Student: A tryptophan sits in a loop on our target, a glutaredoxin from unclassified Cyanobacteriota. How does an 82-residue minibinder meet the surface around it?

Target sequence: MTTTTDPQALEAEILSEITTHKICAFTKGSKAMPRCGFTMQLKQFFDNLGYPYEFVDVLENMEKRDKLSQMTNWPTLPKVFIGGKFYGDTDILDEMVANGDLETLLKATFDGEAPAQS

Starting binder: SPSEKAVEEVVRQLAEVKNDPDREKKVREILEELAKKVSLAANFIALRERLNERFPGLEDQEFKRLAMTTIHELIREKRRQQ

A model of the two together, with the target as the first chain:
Amino acid sequence: MTTTTDPQALEAEILSEITTHKICAFTKGSKAMPRCGFTMQLKQFFDNLGYPYEFVDVLENMEKRDKLSQMTNWPTLPKVFIGGKFYGDTDILDEMVANGDLETLLKATFDGEAPAQS
Amino acid sequence: SPSEKAVEEVVRQLAEVKNDPDREKKVREILEELAKKVSLAANFIALRERLNERFPGLEDQEFKRLAMTTIHELIREKRRQQ
Repeated sequence: MTTTTDPQALEAEILSEITTHKICAFTKGSKAMPRCGFTMQLKQFFDNLGYPYEFVDVLENMEKRDKLSQMTNWPTLPKVFIGGKFYGDTDILDEMVANGDLETLLKATFDGEAPAQS
Repeated sequence: SPSEKAVEEVVRQLAEVKNDPDREKKVREILEELAKKVSLAANFIALRERLNERFPGLEDQEFKRLAMTTIHELIREKRRQQ
């Protein structure tokens, strides 16, 4: 969807997406059709964790990408949000796996529910 | 906690160089010193929150972007060394 010209509407859309989905990443390509190696890597990462997650494909939406960069002060995609907070990209998530912090965060974010076995 | 104190001290140091003509280099040096004490990736959320609290205005956006971009670069550089 291209809601295209109102910056305040675009920010509200982004905020809705990151509050609606406990794990929400803005990516190049969708879960069904990743268009970048980082998107594929992130998909594999979250598929292995088993918690529900969403990708919002922003490859063709430069206004939304610019707004996300403004909101996060972060230069690159993917942009990962968990519990409405920004967690950067796979580099930060990999460190959080290594030190156990991601498991703690996800348990808290999902109220202690175990991940689905898919 | 030691990590929280280190993050708070670094944010204070960053404020001291915000208007320095050589701030790009000094921001990197400050963040490199923090990276010797703590993992930047593990403390990413705390750093981001404190930067947003300390530099809340539109006039601060360029400086916040410099700090966050530098954090990003240092995290990526550490990953390449491994």

Tutor: Mainly through its helices 3 and 4, which both touch that tryptophan, the target's W74. All structures and binding effects here are model predictions, and experiments might show something different. Each mutant changes the best binder so far, which we call the parent sequence.

Student: Take R48I, E49L and M68N. R48 hydrogen-bonds to the target's backbone at M71 and T72, E49 pairs with its K85, and M68 lies against its N73 and W74.

Tutor: Predicted affinity falls sharply, and no reliable pose emerges. Removing polar links and a hydrophobic contact together is probably too costly.

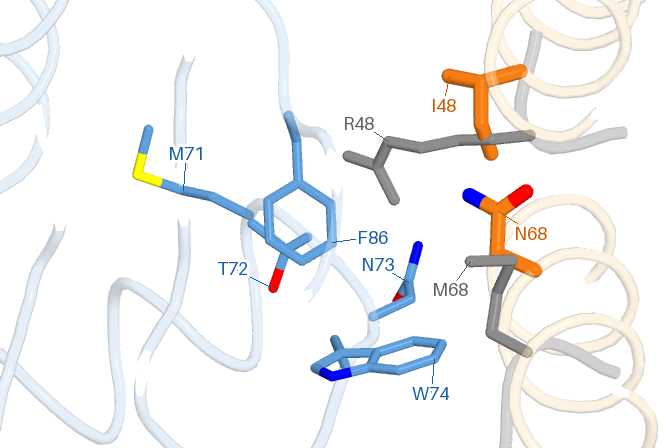
M68N and R48I, with old side chains gray, new ones orange, and target M71, T72, N73, W74 and F86 blue. Dashes in these pictures mark polar contacts in a single prediction; the discussion ignores those that don't recur across predictions.

Student: What about F44L, I45P and K64I? F44 touches target W74, F86, Y87, G88 and I92, I45 meets its Y87, and K64 grazes its N73.

Tutor: This mutant is predicted to bind much more tightly and becomes the parent sequence. L44 keeps target W74, Y87 and I92, P45 meets its K85 and Y87, and I64 settles against its N73. Binder H72 also gains a hydrogen bond to target D89. The smaller leucine may let the helices seat better, though no single change can take the credit.

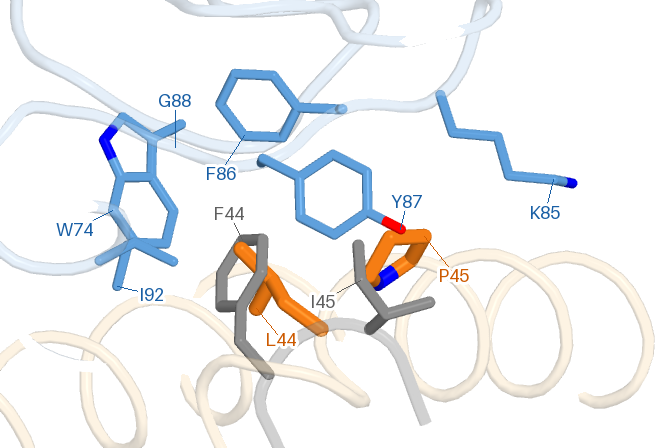
F44L and I45P beside target W74, K85, F86, Y87 and I92.

Student: And P45S, L58D and M68L? P45 rests on target K85 and Y87, M68 on its N73 and W74, and L58 has no lasting contact.

Tutor: Computed binding goes down. L68 keeps both partners and D58 stays clear, but S45 loses target K85, which may explain the drop.

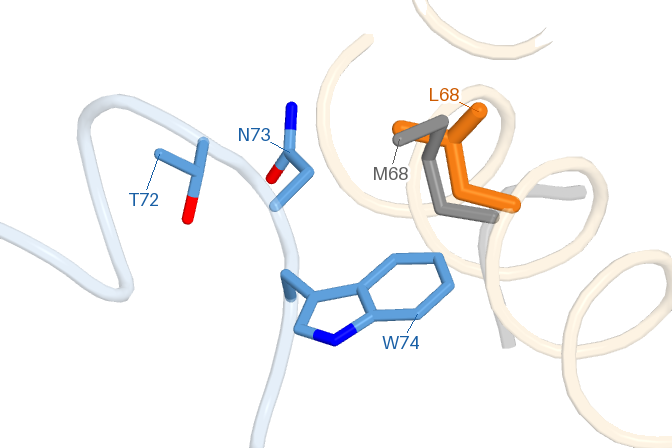
M68L near target T72, N73 and W74.

Student: Consider L44F, E53R and I64K. L44 sits among target W74, Y87 and I92, I64 meets its N73, and E53 is off the interface.

Tutor: The mutant is far inferior by the score. F44 adds target F86, but K64 hardly reaches its N73, and hydrogen bonds to its N73 and D89 disappear. The larger ring may displace neighboring contacts.

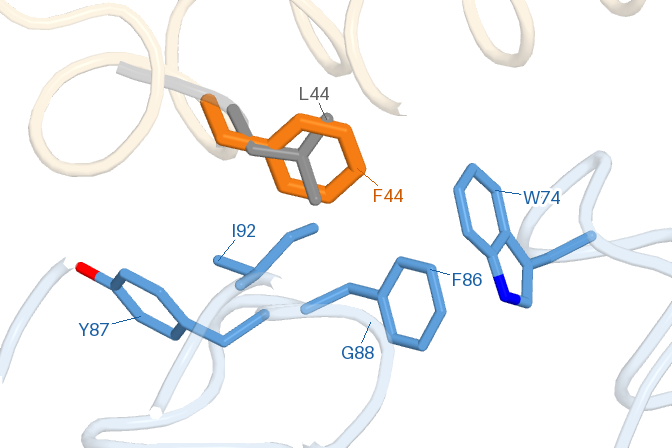
L44F among target W74, F86, Y87 and I92.

Student: How about I64L, I75L and R76Q? The old residues touch target N73, I92 and D91 respectively, R76 through a salt bridge.

Tutor: Predicted affinity falls steeply. L64 mostly slips off target N73, L75 moves to its W74, and Q76 loses the bridge. Both side-chain shape and charge may matter along helix 4.

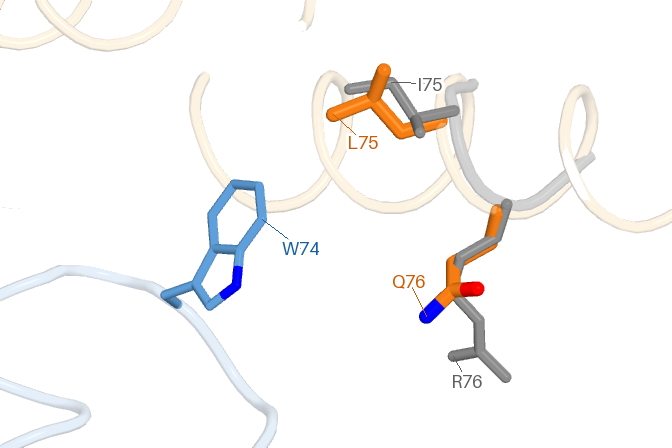
I75L and R76Q with target W74, the old binder overlaid on the new pose.

Student: What happens with P45A, N52Q and I75R? P45 contacts target K85 and Y87, N52 brushes its N73, and I75 leans on its I92.

Tutor: This one is predicted to bind more weakly. R75 forms salt bridges with target D91 and E95, but A45 loses target K85 and binder L44 loses target Y87. The new charge pairs apparently cannot make up for lost packing.

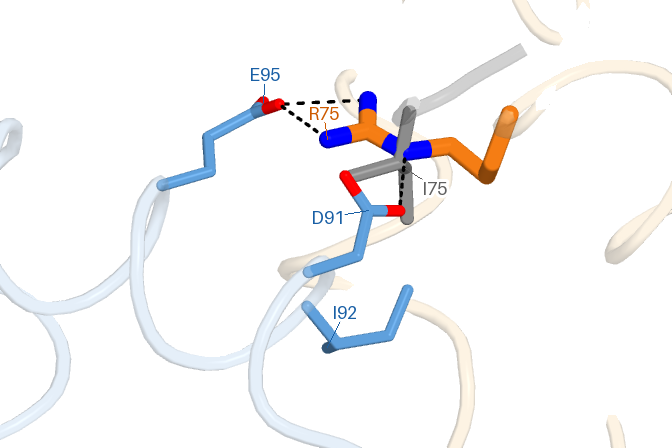
I75R beside target D91, I92 and E95.

Student: And L44Q with P45N? Between them, the old residues cover target W74, K85, Y87 and I92.

Tutor: The pair is predicted to be strongly deleterious. Q44 retains only target I92, although N45 hydrogen-bonds to the target's F86 backbone. Polar amides probably suit this largely hydrophobic patch poorly.

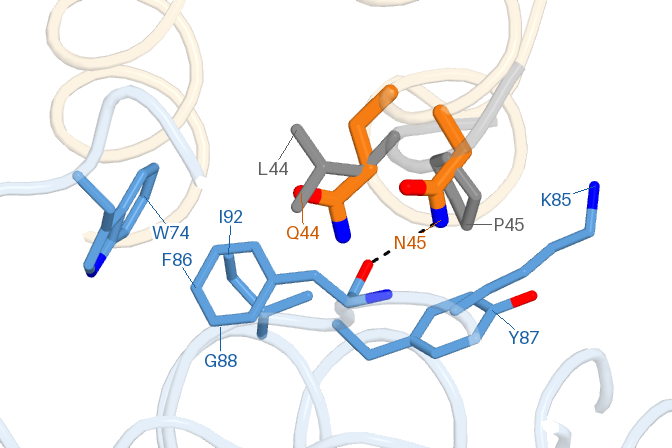
L44Q and P45N near target W74, K85, F86, Y87 and I92.

Student: Take P45G, M68I and K78R. P45 lies on target K85 and Y87, M68 on its N73 and W74, and K78 pairs with its E95.

Tutor: Computed binding goes far down, and the binder's placement is too uncertain to read contacts. Glycine may loosen helix 3, or branched isoleucine may fit poorly where flexible methionine sits.

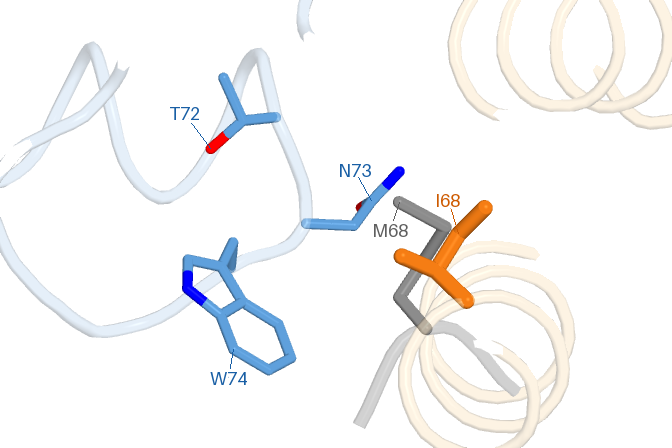
M68I with target T72, N73 and W74.

Student: What of S39G, R48M and R65E? R48 bonds to the target's M71 backbone and touches its T72 and F86. S39 skims target N99 and D101, and R65 skims its N73.

Tutor: They give a large fall in predicted affinity. M48 keeps the packing, but its side chain cannot donate the hydrogen bond. G39 and E65 lose touch, and binder Q61 loses its bond to target N73. That suggests this stretch of the target needs polar partners.

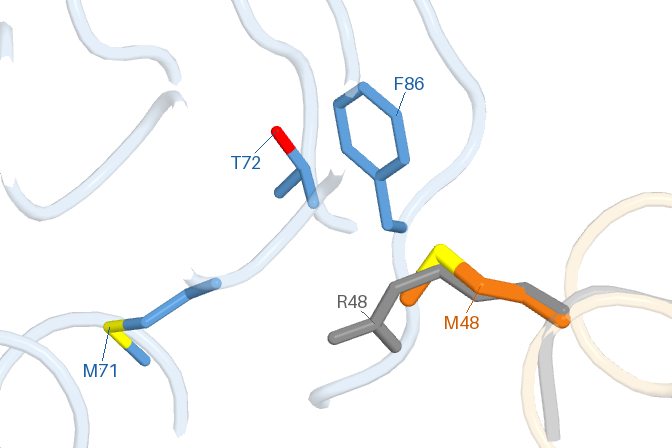
R48M beside target M71, T72 and F86.

Student: How do L44F, L58D and I64K fare? L44 contacts target W74, Y87 and I92, I64 its N73, and L58 nothing on it consistently.

Tutor: The mutant is predicted to bind much more weakly. F44 again adds target F86 while K64 draws back, and links to target K85 and D89 vanish. The recurring changes at 44 and 64 look more suspect than L58D.

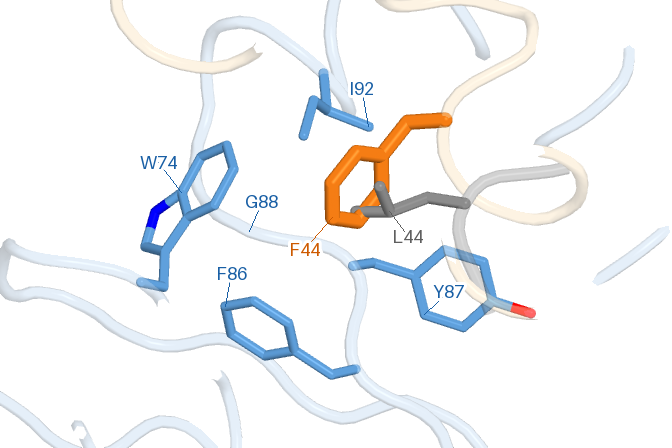
L44F with target W74, F86, Y87, G88 and I92.

Student: Consider L44R, I64P and H72N. L44 and I64 have those same partners, while H72 touches target W74 and hydrogen-bonds to its D89 and D91.

Tutor: Together they are predicted to be highly deleterious, with no dependable pose. A charge in a hydrophobic patch, a proline within helix 4 and a shorter reach at 72 could each contribute.

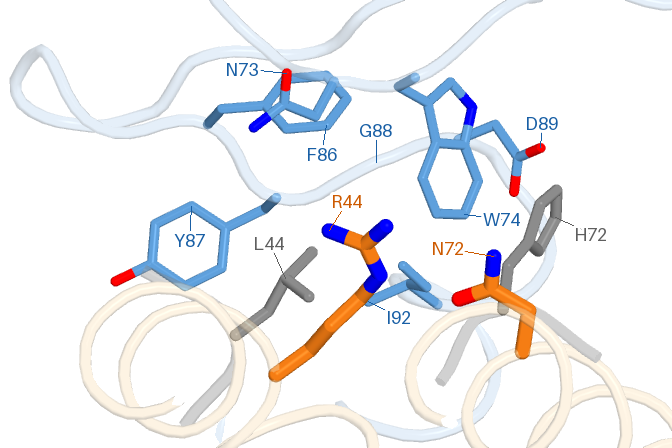
L44R and H72N near target W74, Y87, D89 and I92.

Student: And R48H with N52K? R48 bonds to the target's M71 backbone and rests on its T72 and F86, while N52 only grazes its N73.

Tutor: Predicted affinity rises, making this the parent sequence. H48 hydrogen-bonds to the target's T72 backbone and to its N73, while K52 takes over the bond to its M71 backbone. Two residues sharing the work seem to satisfy this polar stretch more fully.

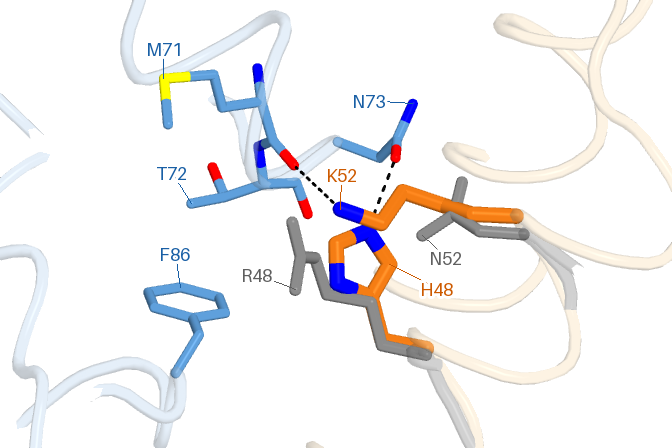
R48H and N52K beside target M71, T72, N73 and F86.

Student: What about A42G, E49R and H72Y? A42 touches target D101, E49 now just brushes its K85, and H72 engages its W74, D89 and D91.

Tutor: That mutant is inferior by the score. Y72 keeps histidine's partners, G42 makes only glancing contacts, and R49 makes no stable one. Losing alanine's methyl group or putting a positive charge near target K85 may be responsible.

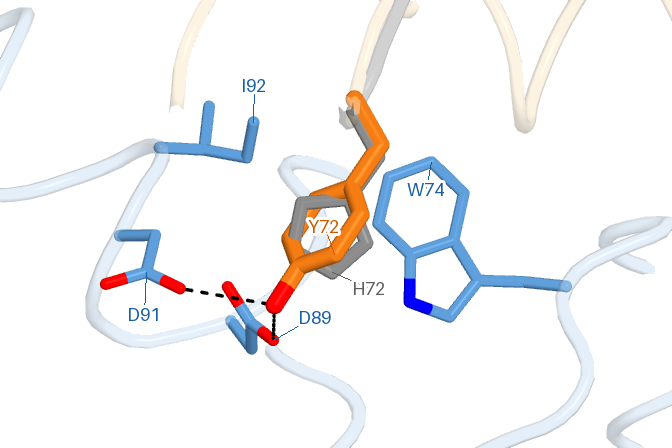
H72Y among target W74, D89, D91 and I92.

Student: Take H48Q, Q61L and R79H. H48 bonds to target T72 and N73, Q61 also bonds to that N73, and R79 touches target D94 and pairs with its E95.

Tutor: Computed binding goes down markedly. Q48 keeps those hydrogen bonds and adds one to the target's M71 backbone. L61 loses its bond and H79 the salt bridge, so these are the likelier causes.

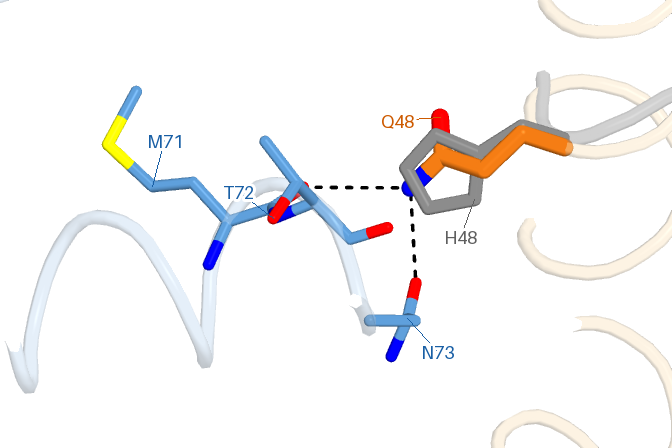
H48Q near target M71, T72 and N73.

Student: How about A41F and K78A? Both old residues touch target E95, K78 with a salt bridge.

Tutor: Predicted affinity falls a long way. F41 reaches target Y87, I92, L93, M96, D101 and L102, yet binder L44 loses target W74 and Y87, and A78 cannot form the bridge. The ring may wedge the central patch apart.

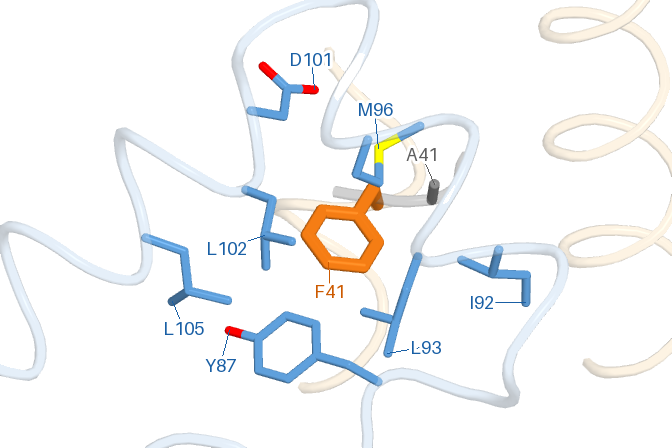
A41F among target Y87, I92, L93, M96, D101 and L102.

Student: And L44I, E49D and R79A? L44 meets target W74, Y87 and I92, E49 skims its K85, and R79 holds its D94 and E95.

Tutor: These are predicted to be very deleterious. I44 touches target F86 and I92 but leaves its W74 and Y87, D49 stays marginal, and A79 loses contact. Isoleucine's different branching and the missing salt bridge are both plausible reasons.

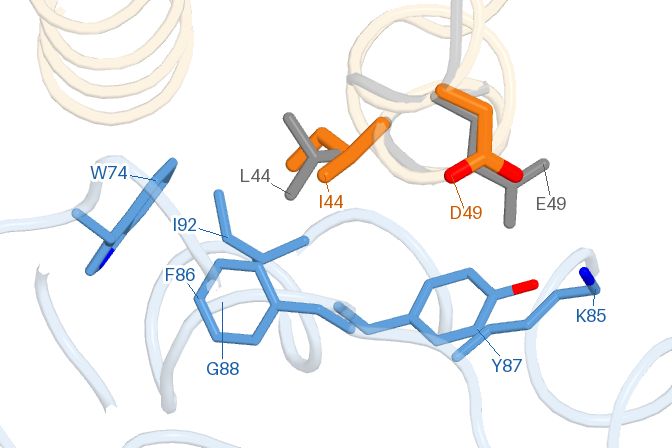
L44I and E49D with target W74, K85, F86, Y87 and I92.

Student: What do L44F and I64K do by themselves? L44 has those same three partners, and I64 lies against target N73.

Tutor: The mutant is predicted to bind far more weakly. F44 adds target F86 and G88, and K64 still meets its N73, but binder H48 loses its bond to that asparagine and K52 its bond to target M71. This supports L44 and I64 as a pair, perhaps for how they seat the helices, without separating their effects.

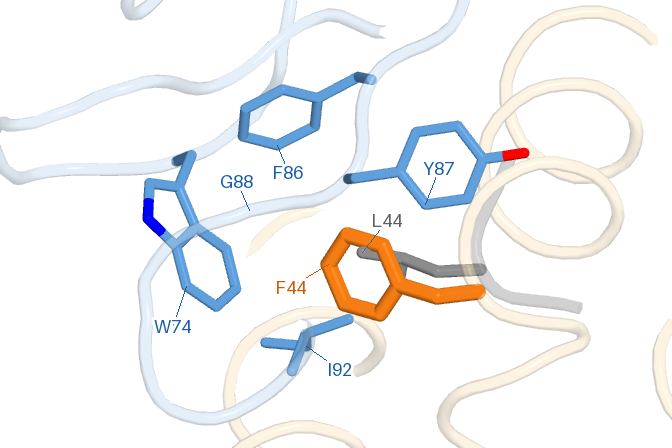
L44F against target W74, F86, Y87, G88 and I92.

Student: Which design comes out best overall?

Tutor: The one carrying F44L, I45P, R48H, N52K and K64I. It is predicted to bind much more tightly than the start, with a confidently modelled interface.

Final binder: SPSEKAVEEVVRQLAEVKNDPDREKKVREILEELAKKVSLAANLPALHERLKERFPGLEDQEFIRLAMTTIHELIREKRRQQ

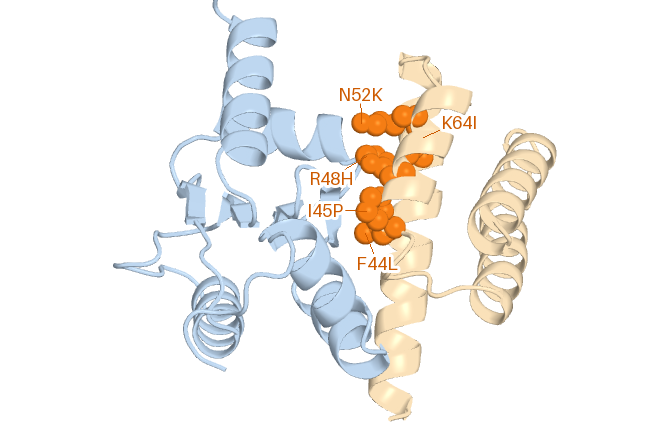
The final complex, with the target pale blue, the binder pale orange, and side chains that differ from the start as orange spheres.

Student: So what does this target want from a binder?

Tutor: The changes come in groups, so each position's role is an inference. The predictions favor a compact hydrophobic center: leucine at 44 against target W74, Y87 and I92, proline at 45 against its K85 and Y87, methionine at 68 on its W74, and isoleucine at 75 on its I92.

Along target M71 to N73, they favor hydrogen-bonding side chains, namely binder H48, K52 and Q61, with I64 alongside. On the acidic side, they favor binder H72 bonding to target D89 and D91, and positive charges at 76, 78 and 79 facing its D91 and E95.

They disfavor mutants with aromatic, polar or beta-branched residues at 44, a bulky ring at 41, a replacement for the proline at 45, or the loss of those salt bridges. Extra contacts at one position seem to count for little when they cost the fit elsewhere.